Target, an acylphosphatase from the DPANN group (possibly one domain of the protein): MRRVKVIIYGDVQGKYFRAGIKEKALFLDLNGYVKNNDDGSVTAILEGDDADIEEMIEFCKEGVRGASVDDVEVIEQDFKEEFDDFEIRY

Starting antibody Fv: VH: EVQLEESGGGLVTPGGSLRLSCAASGYILIFYSMSWVRQTPEKRLEWVAFIWHLDGKTSYPDTVKGRFTISRDDAKNTLYLQMSSLQSEDTAMYYCTRFQFVYLDYWGRGTTLTVSS VL: QAVVTQESALTTSPGETVTLTCRSSTGFRRKRRSANWVQEKPDHLFTGLIGATDNRQAGVPVRFSGSLIGGKAALTITGAQTEDEAIYFCALLKSSVQVFGGGTKLTVL

A model of the two together, with the target as the first chain:
Amino acid sequence: MRRVKVIIYGDVQGKYFRAGIKEKALFLDLNGYVKNNDDGSVTAILEGDDADIEEMIEFCKEGVRGASVDDVEVIEQDFKEEFDDFEIRY
Amino acid sequence: EVQLEESGGGLVTPGGSLRLSCAASGYILIFYSMSWVRQTPEKRLEWVAFIWHLDGKTSYPDTVKGRFTISRDDAKNTLYLQMSSLQSEDTAMYYCTRFQFVYLDYWGRGTTLTVSS
Amino acid sequence: QAVVTQESALTTSPGETVTLTCRSSTGFRRKRRSANWVQEKPDHLFTGLIGATDNRQAGVPVRFSGSLIGGKAALTITGAQTEDEAIYFCALLKSSVQVFGGGTKLTVL
Repeated sequence: MRRVKVIIYGDVQGKYFRAGIKEKALFLDLNGYVKNNDDGSVTAILEGDDADIEEMIEFCKEGVRGASVDDVEVIEQDFKEEFDDFEIRY
Repeated sequence: EVQLEESGGGLVTPGGSLRLSCAASGYILIFYSMSWVRQTPEKRLEWVAFIWHLDGKTSYPDTVKGRFTISRDDAKNTLYLQMSSLQSEDTAMYYCTRFQFVYLDYWGRGTTLTVSS
Repeated sequence: QAVVTQESALTTSPGETVTLTCRSSTGFRRKRRSANWVQEKPDHLFTGLIGATDNRQAGVPVRFSGSLIGGKAALTITGAQTEDEAIYFCALLKSSVQVFGGGTKLTVL
């Protein structure tokens, strides 16, 4: 079990990007949340198995329809088992 | 009313190729993830292809990887399964299926593939 | 790789409550790594019953319910009817991967 903070830069604050991250996280058995940041970036907090987190990071780098991802920053954090679901936060 | 209708099944000799079609009606196909699932003569269900709606990425189990390709034609609202290098163990009834979020909600009536010498 | 296991056959009578169980080698959760239940009736008629472990799909009679019992998925039919005689498949859905059980043949006598 692992925890990461992912910060996604680019044209990424359309309504489909966070919804796509939520759907992918639930498919990958990941807990956490995703939110838009005031600076135009998107932050996701992910808890789960290492392989599932790596797959989510690759999904974030590729983006979805209507989003253009310039960069993805991954910050390791101590696993806390803080979450029991995955949600979009506003 | 959501409906899925498979077609294109038939009899093929080993090593042959065939393309299955799945016409979707009652919804816009590209907004939902979809898969192909087959039922063998032994009545086992096996997933054989998946396409993710948001990025179009595809995935396959090892048993068919490299031989099967899932694709879609947005203008025709149709899902495809291109199969090649067919073997007798590919004999099955093939169903297209739709995902609502993370679970299967609609199934077609199926189309039969028989691979026989 | 996950293995999904179901009873091969069960027999019940009209009006009785019957529970079908489903075990996964990696376990089930309510929403993620969830159980789906699918009914097969004659002439290859497949109908989704339960998604995300306990969500009854539209048009499915209220007598069908899904749950988790001790980490296993369960499909309960409260007040079984003769038309409920069918094969019931349990599926583990994780990411694009779908793993089906062998199916339970339910006989209603």

The site centred on a target helix carrying Glu23, Lys24, Leu26 and Phe27, with Asp29 in the following loop and Phe59 and Glu62 on another helix. At the start, heavy-chain CDR-H2 and CDR-H3 lay against the first helix, while basic light-chain residues reached Asp29, Asp52 and Asp85.

All structures and effects on binding here are a model's predictions, and nothing was measured. Numbering runs sequentially along each chain, without an antibody scheme. Antibody residues are labelled heavy-chain or light-chain, and their contact partners belong to the target. Each round was compared with the parent, the best design up to then.

## Round 1

Heavy-chain Phe99Ile was expected to hurt. The CDR-H3 phenylalanine had packed against target Phe27, but the mutant gave no reliable pose, so any need for ring-to-ring packing remained a guess.

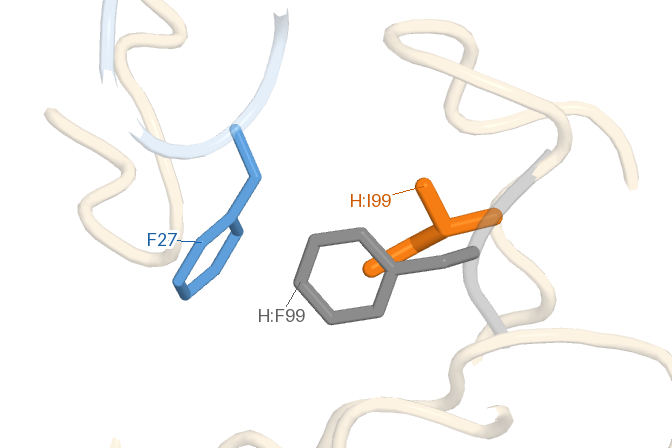
Heavy-chain Phe99Ile near target Phe27, with the old side chain gray, the new one orange and target residues blue. Each close-up shows one of several predicted models, with close polar atoms joined by dashes; the discussion ignores those that don't recur across predictions.

## Round 2

Light-chain Arg32Lys left predicted binding about the same, and the parent stayed. Lysine still lay against Leu26 and Asp29 and hydrogen-bonded to Asn31, but lost arginine's salt bridge and backbone hydrogen bond to Asp29. Those bonds apparently added little.

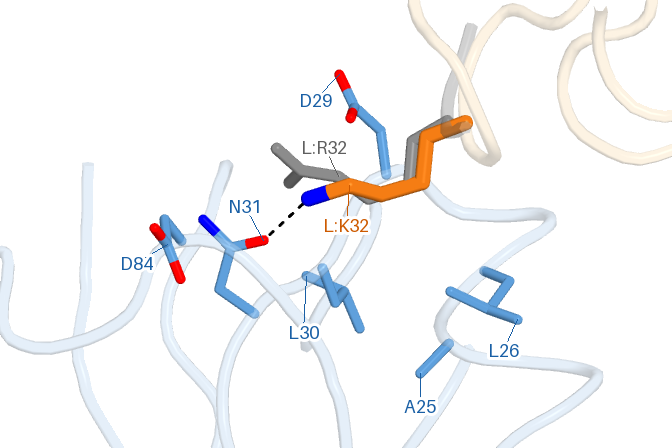
Light-chain Arg32Lys with target Leu26, Asp29 and Asn31.

## Round 3

With heavy-chain Trp52Phe, the design was predicted to bind far more tightly, and it became the parent. Phenylalanine kept tryptophan's contacts with Glu23, Lys24 and Phe27 and also reached Phe59. The smaller ring probably fitted better between the helices, outweighing the loss of light-chain Arg32's hydrogen bond to the Asp29 backbone.

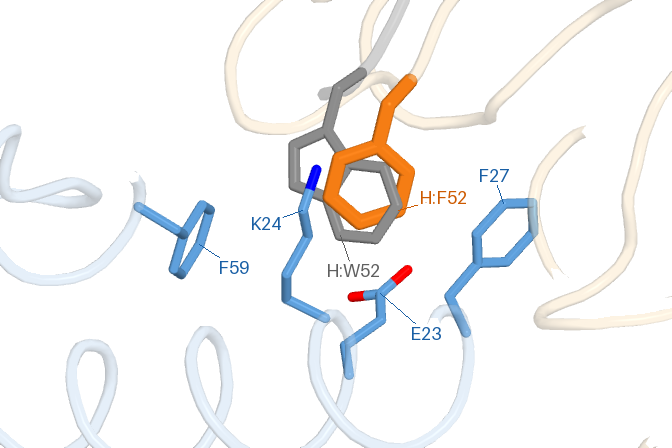
Heavy-chain Trp52Phe with target Glu23, Lys24, Phe27 and Phe59.

## Round 4

Heavy-chain Phe52His, with light-chain Arg32Pro and Lys94Arg, made the modelled interface deteriorate. The smaller, more polar histidine held Lys24 and Phe27 but let go of Glu23 and Phe59. Proline gave up arginine's contacts with Asp29 and Asn31. Light-chain Arg94 added salt bridges to Asp49 and Asp52, which seemingly could not cover the losses.

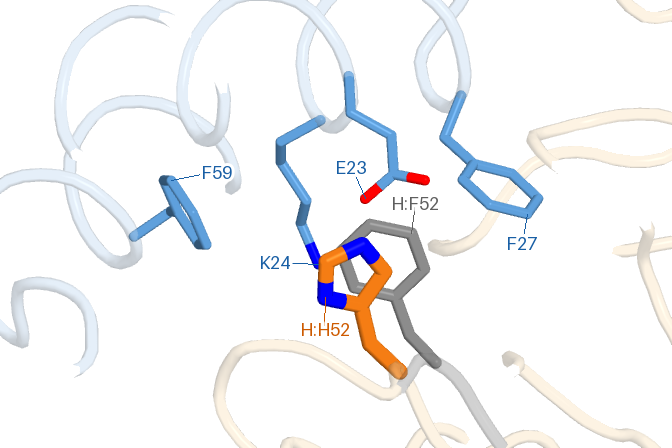
Heavy-chain Phe52His with target Glu23, Lys24, Phe27 and Phe59.

## Round 5

Light-chain Arg33His, Ser95Lys and Ser96Phe together made the design more likely to bind, by the model, and all were carried forward. In CDR-L3, Lys95 kept serine's backbone hydrogen bond to Phe27, packed against Asp29 and formed salt bridges with Asp49 and Asp52. Where serine had only grazed Phe27, light-chain Phe96 packed against it and Leu28 and added a backbone hydrogen bond.

Light-chain His33 traded an Asp29 salt bridge for contact with Leu26, while light-chain Arg30 took over pairing with Asp29. Covering hydrophobic surface and matching the acidic patch were both plausible gains, though this round could not separate them.

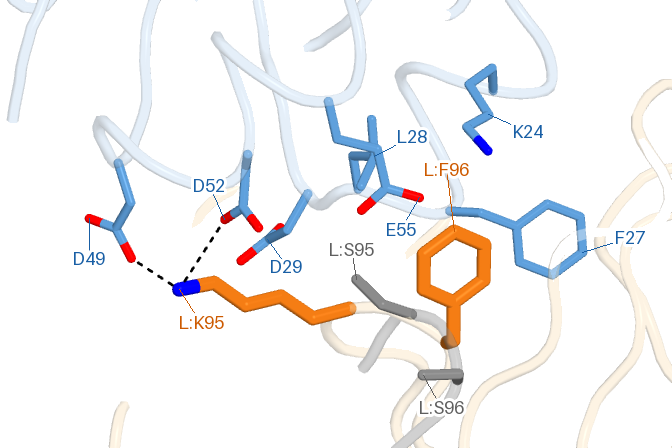
Light-chain Ser95Lys and Ser96Phe with target Phe27, Leu28, Asp29, Asp49 and Asp52.

## Round 6

Light-chain Phe96His was predicted to weaken binding. Histidine hardly reached Phe27, losing both the backbone hydrogen bond and the Leu28 contact, and heavy-chain Phe52 came away from Phe59. This single change suggested that the hydrophobic ring had contributed to the previous round's gain.

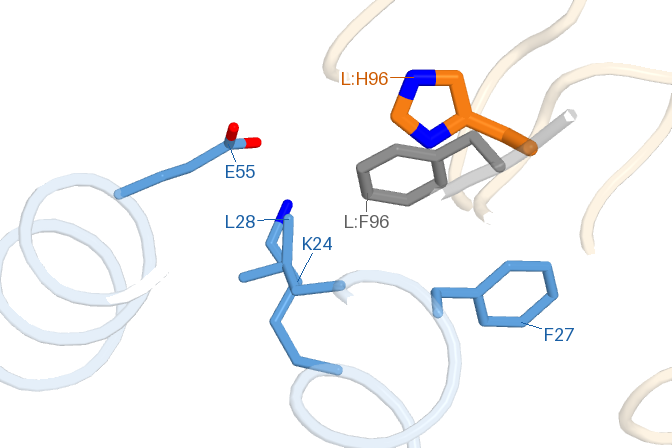
Light-chain Phe96His with target Phe27 and Leu28.

## Round 7

The combination of heavy-chain Phe101Met and Val102Thr with light-chain Phe28Ala was expected to hurt. Phenylalanine at heavy-chain 101 had spanned Lys22, Glu23 and Leu26, whereas methionine touched only Glu23. Threonine kept valine's contacts with Leu26 and Phe27, but brought a hydroxyl to that hydrophobic surface. Light-chain position 28 had no lasting contact either way, making the CDR-H3 changes the likelier cause.

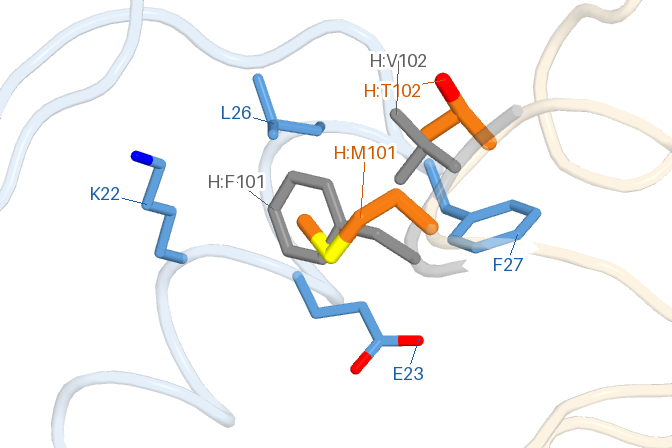
Heavy-chain Phe101Met and Val102Thr with target Lys22, Glu23, Leu26 and Phe27.

## Round 8

Heavy-chain Ile28Thr, Phe101Met and Val102Thr left the design less likely to bind, by the model. Neither residue at heavy-chain 28 held a target contact. Methionine again reached only Glu23, and threonine this time lost Leu26. The repeat pointed to the shared pair of mutations without distinguishing between them.

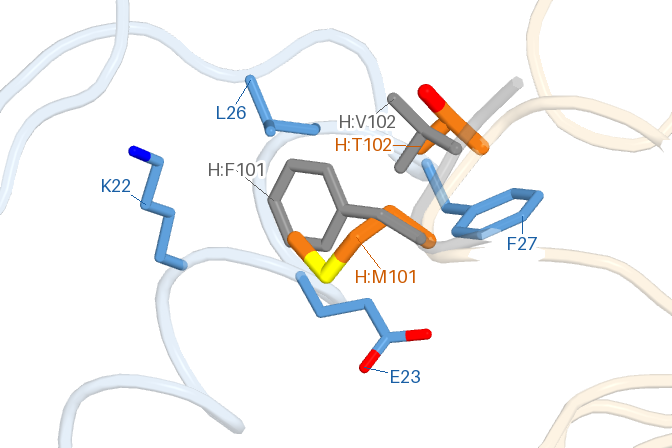
Heavy-chain Phe101Met and Val102Thr beside target Lys22, Glu23, Leu26 and Phe27.

## Round 9

After heavy-chain Phe50Asn, the modelled interface deteriorated sharply. This CDR-H2 ring had rested against Phe27, while the small, polar asparagine made no stable contact. Light-chain Phe96 also lost Leu28, so the ring may have supported the wider hydrophobic cluster around Phe27.

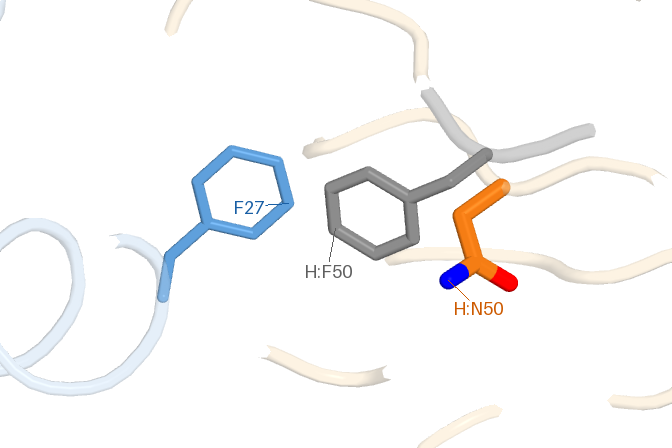
Heavy-chain Phe50Asn with target Phe27.

## Round 10

Heavy-chain Phe31Asp made little difference to predicted binding and was not kept. Both side chains merely brushed Arg65, and aspartate formed no salt bridge with it. This CDR-H1 position seemed too peripheral for an opposite charge to pay off.

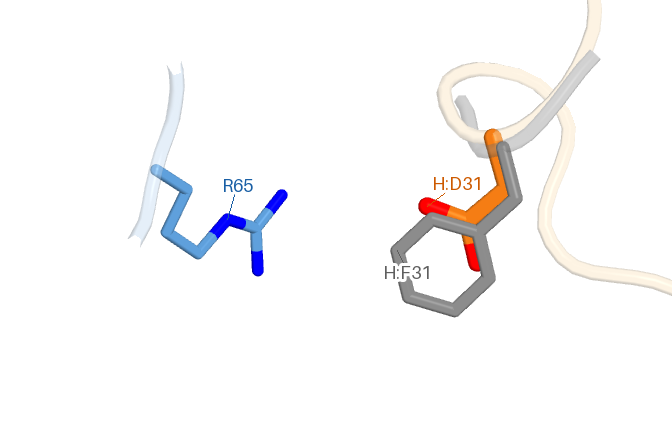
Heavy-chain Phe31Asp with target Arg65.

## Round 11

A variant with heavy-chain Val102Thr and light-chain Ser34His and Lys94Leu was predicted to bind more weakly. Threonine retained Phe27 but lost Leu26, and heavy-chain Phe52 lost Phe59. Light-chain 34 stayed out of contact, and light-chain 94 still only skimmed Asp29. Suspicion fell on threonine again, although removing a positive charge near acidic residues could also have mattered.

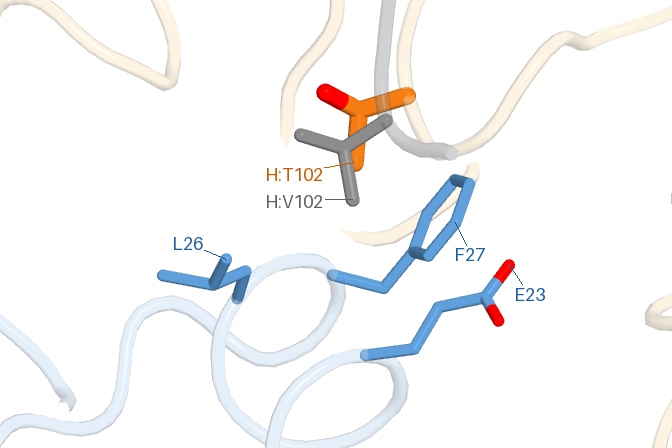
Heavy-chain Val102Thr with target Leu26 and Phe27.

## Round 12

Heavy-chain Phe52Trp plus light-chain Arg32Asn and Phe96Tyr made the design far less likely to bind, by the model. Tryptophan touched Glu23 and Phe59 but no longer Lys24 or Phe27. Tyrosine stayed against Phe27 but lost Leu28 and the backbone hydrogen bond. New hydrogen bonds, from tryptophan to Glu23, tyrosine to Lys24 and asparagine to Asp85, apparently could not replace that packing. The result agreed with round 3's preference for the smaller ring.

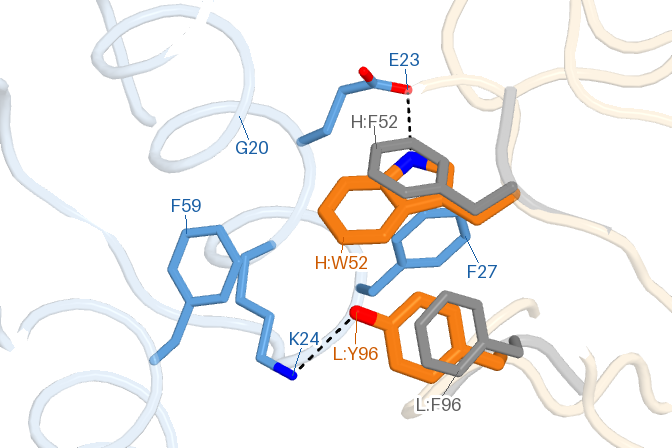
Heavy-chain Phe52Trp and light-chain Phe96Tyr with target Glu23, Lys24, Phe27 and Phe59, the old binder overlaid on the new pose.

## Round 13

Heavy-chain Leu54Val and Phe101Tyr, with light-chain Lys31Arg, were expected to hurt a great deal. Valine kept Gly20 and Phe59 and added Val64, while tyrosine lost Lys22. Arginine, replacing a lysine that had grazed Asp84, paired with Asp85 but sat near the like charge of Lys22. Heavy-chain Phe52 also lost Phe59, and heavy-chain Phe99 lost Phe27. The aromatic core may have loosened, but no single mutation could be blamed.

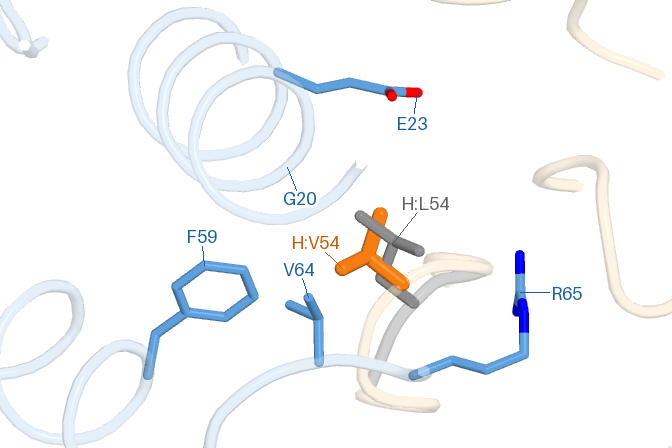
Heavy-chain Leu54Val with target Gly20, Phe59 and Val64.

## Round 14

The modelled interface deteriorated with heavy-chain Phe31Ser, Phe99Tyr and Val102Ala. Tyrosine lost phenylalanine's contact with Phe27, alanine reached neither Leu26 nor Phe27, and the pose shifted. Serine gave up only a marginal touch on Arg65. Since that position had tolerated aspartate, the lost CDR-H3 packing was the more plausible explanation.

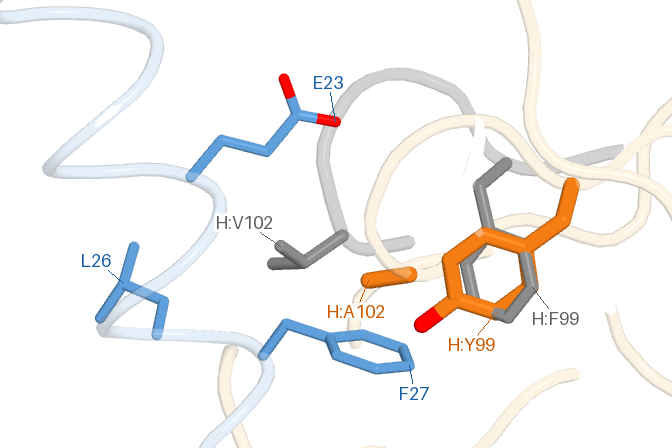
Heavy-chain Val102Ala and Phe99Tyr with target Leu26 and Phe27.

## Round 15

On its own, heavy-chain Phe101Leu was predicted to loosen binding. Leucine kept Glu23 and Leu26 but fell short of Lys22, as methionine and tyrosine had. Hydrophobicity alone seemed insufficient, and phenylalanine's flat ring probably covered this stretch of helix better.

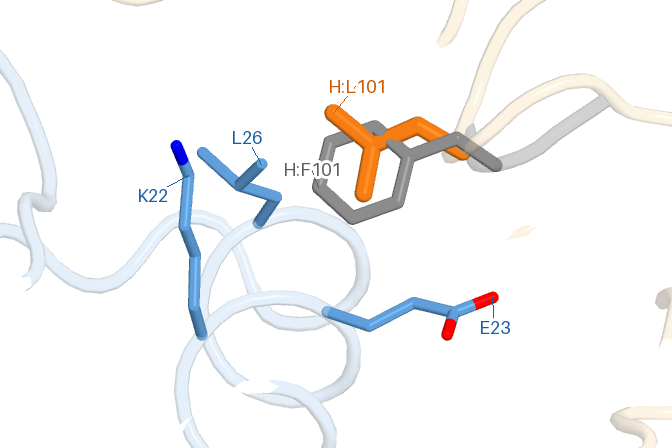
Heavy-chain Phe101Leu with target Lys22, Glu23 and Leu26.

## Round 16

With heavy-chain Phe52Trp and Leu54Ile and light-chain Arg29Tyr, the design was predicted to bind far more weakly. In the parent, both heavy-chain residues had packed against Phe59, while the arginine lay at the interface's edge. The variant could not be placed reliably, so contacts offered no explanation, though round 3 made tryptophan a suspect.

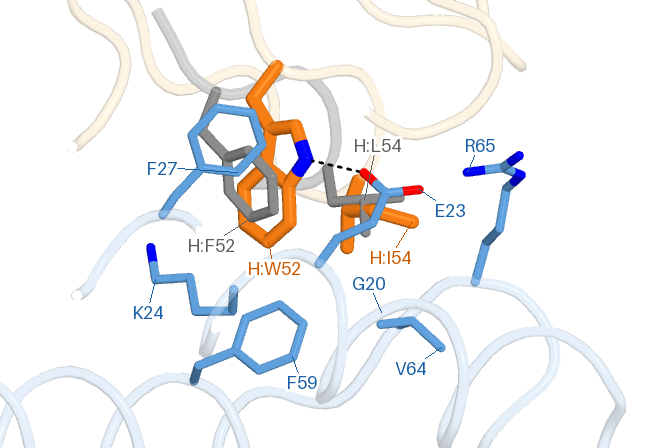
Heavy-chain Phe52Trp and Leu54Ile with target Gly20, Glu23, Lys24, Phe27 and Phe59.

## Round 17

Heavy-chain His53Glu, with light-chain Arg29Tyr and Phe96Val, caused the modelled interface to deteriorate greatly. Histidine had hydrogen-bonded to Glu23, whereas glutamate put a negative charge beside it. Valine still touched Phe27 but lost Leu28 and the backbone hydrogen bond, and tyrosine dropped arginine's faint contacts. Repulsion and reduced packing probably both contributed.

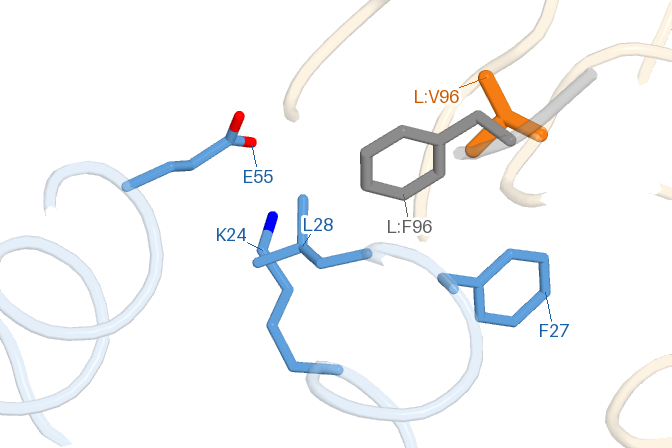
Light-chain Phe96Val with target Phe27 and Leu28.

## The resulting design and what the site favored

The best design came from round 5, carrying heavy-chain Trp52Phe and light-chain Arg33His, Ser95Lys and Ser96Phe. It was predicted to bind far more tightly than the start, with moderate confidence in its interface.

Final sequences: VH: EVQLEESGGGLVTPGGSLRLSCAASGYILIFYSMSWVRQTPEKRLEWVAFIFHLDGKTSYPDTVKGRFTISRDDAKNTLYLQMSSLQSEDTAMYYCTRFQFVYLDYWGRGTTLTVSS VL: QAVVTQESALTTSPGETVTLTCRSSTGFRRKRHSANWVQEKPDHLFTGLIGATDNRQAGVPVRFSGSLIGGKAALTITGAQTEDEAIYFCALLKKFVQVFGGGTKLTVL

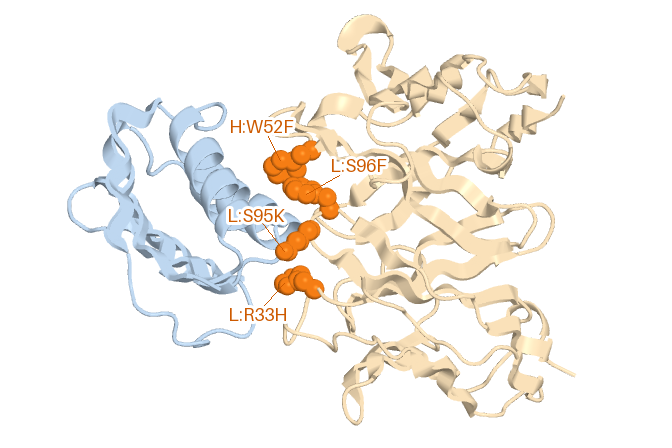
The whole final complex, with the target pale blue, the binder pale orange and side chains that differ from the start as orange spheres.

Above all, the predictions favored a close-fitting hydrophobic cage around target Phe27, built from heavy-chain Phe50, Phe52, Phe99 and Val102 and light-chain Leu93 and Phe96. Phenylalanine was preferred at heavy-chain 52, where it also reached Phe59, at light-chain 96, where it covered Leu28, and at heavy-chain 101, along Lys22, Glu23 and Leu26.

Around that core, the best model had a hydrogen-bond partner for Glu23 at heavy-chain 53, and positive side chains facing acidic residues: light-chain Lys95 for Asp49 and Asp52, light-chain Arg30 for Asp29, and heavy-chain Lys57 for Glu62. Light-chain 95 and 96 also hydrogen-bonded to the Phe27 backbone. Heavy-chain Phe31Asp and light-chain Arg32Lys were tolerated.

The predictions argued against tryptophan at heavy-chain 52 and against swapping the core phenylalanines for polar or aliphatic residues. Less certainly, because these came only in combinations, they disfavored tyrosine in place of those rings, threonine or alanine at heavy-chain 102, and an acid facing Glu23. Extra salt bridges and hydrogen bonds at the rim did not rescue designs that had lost core packing.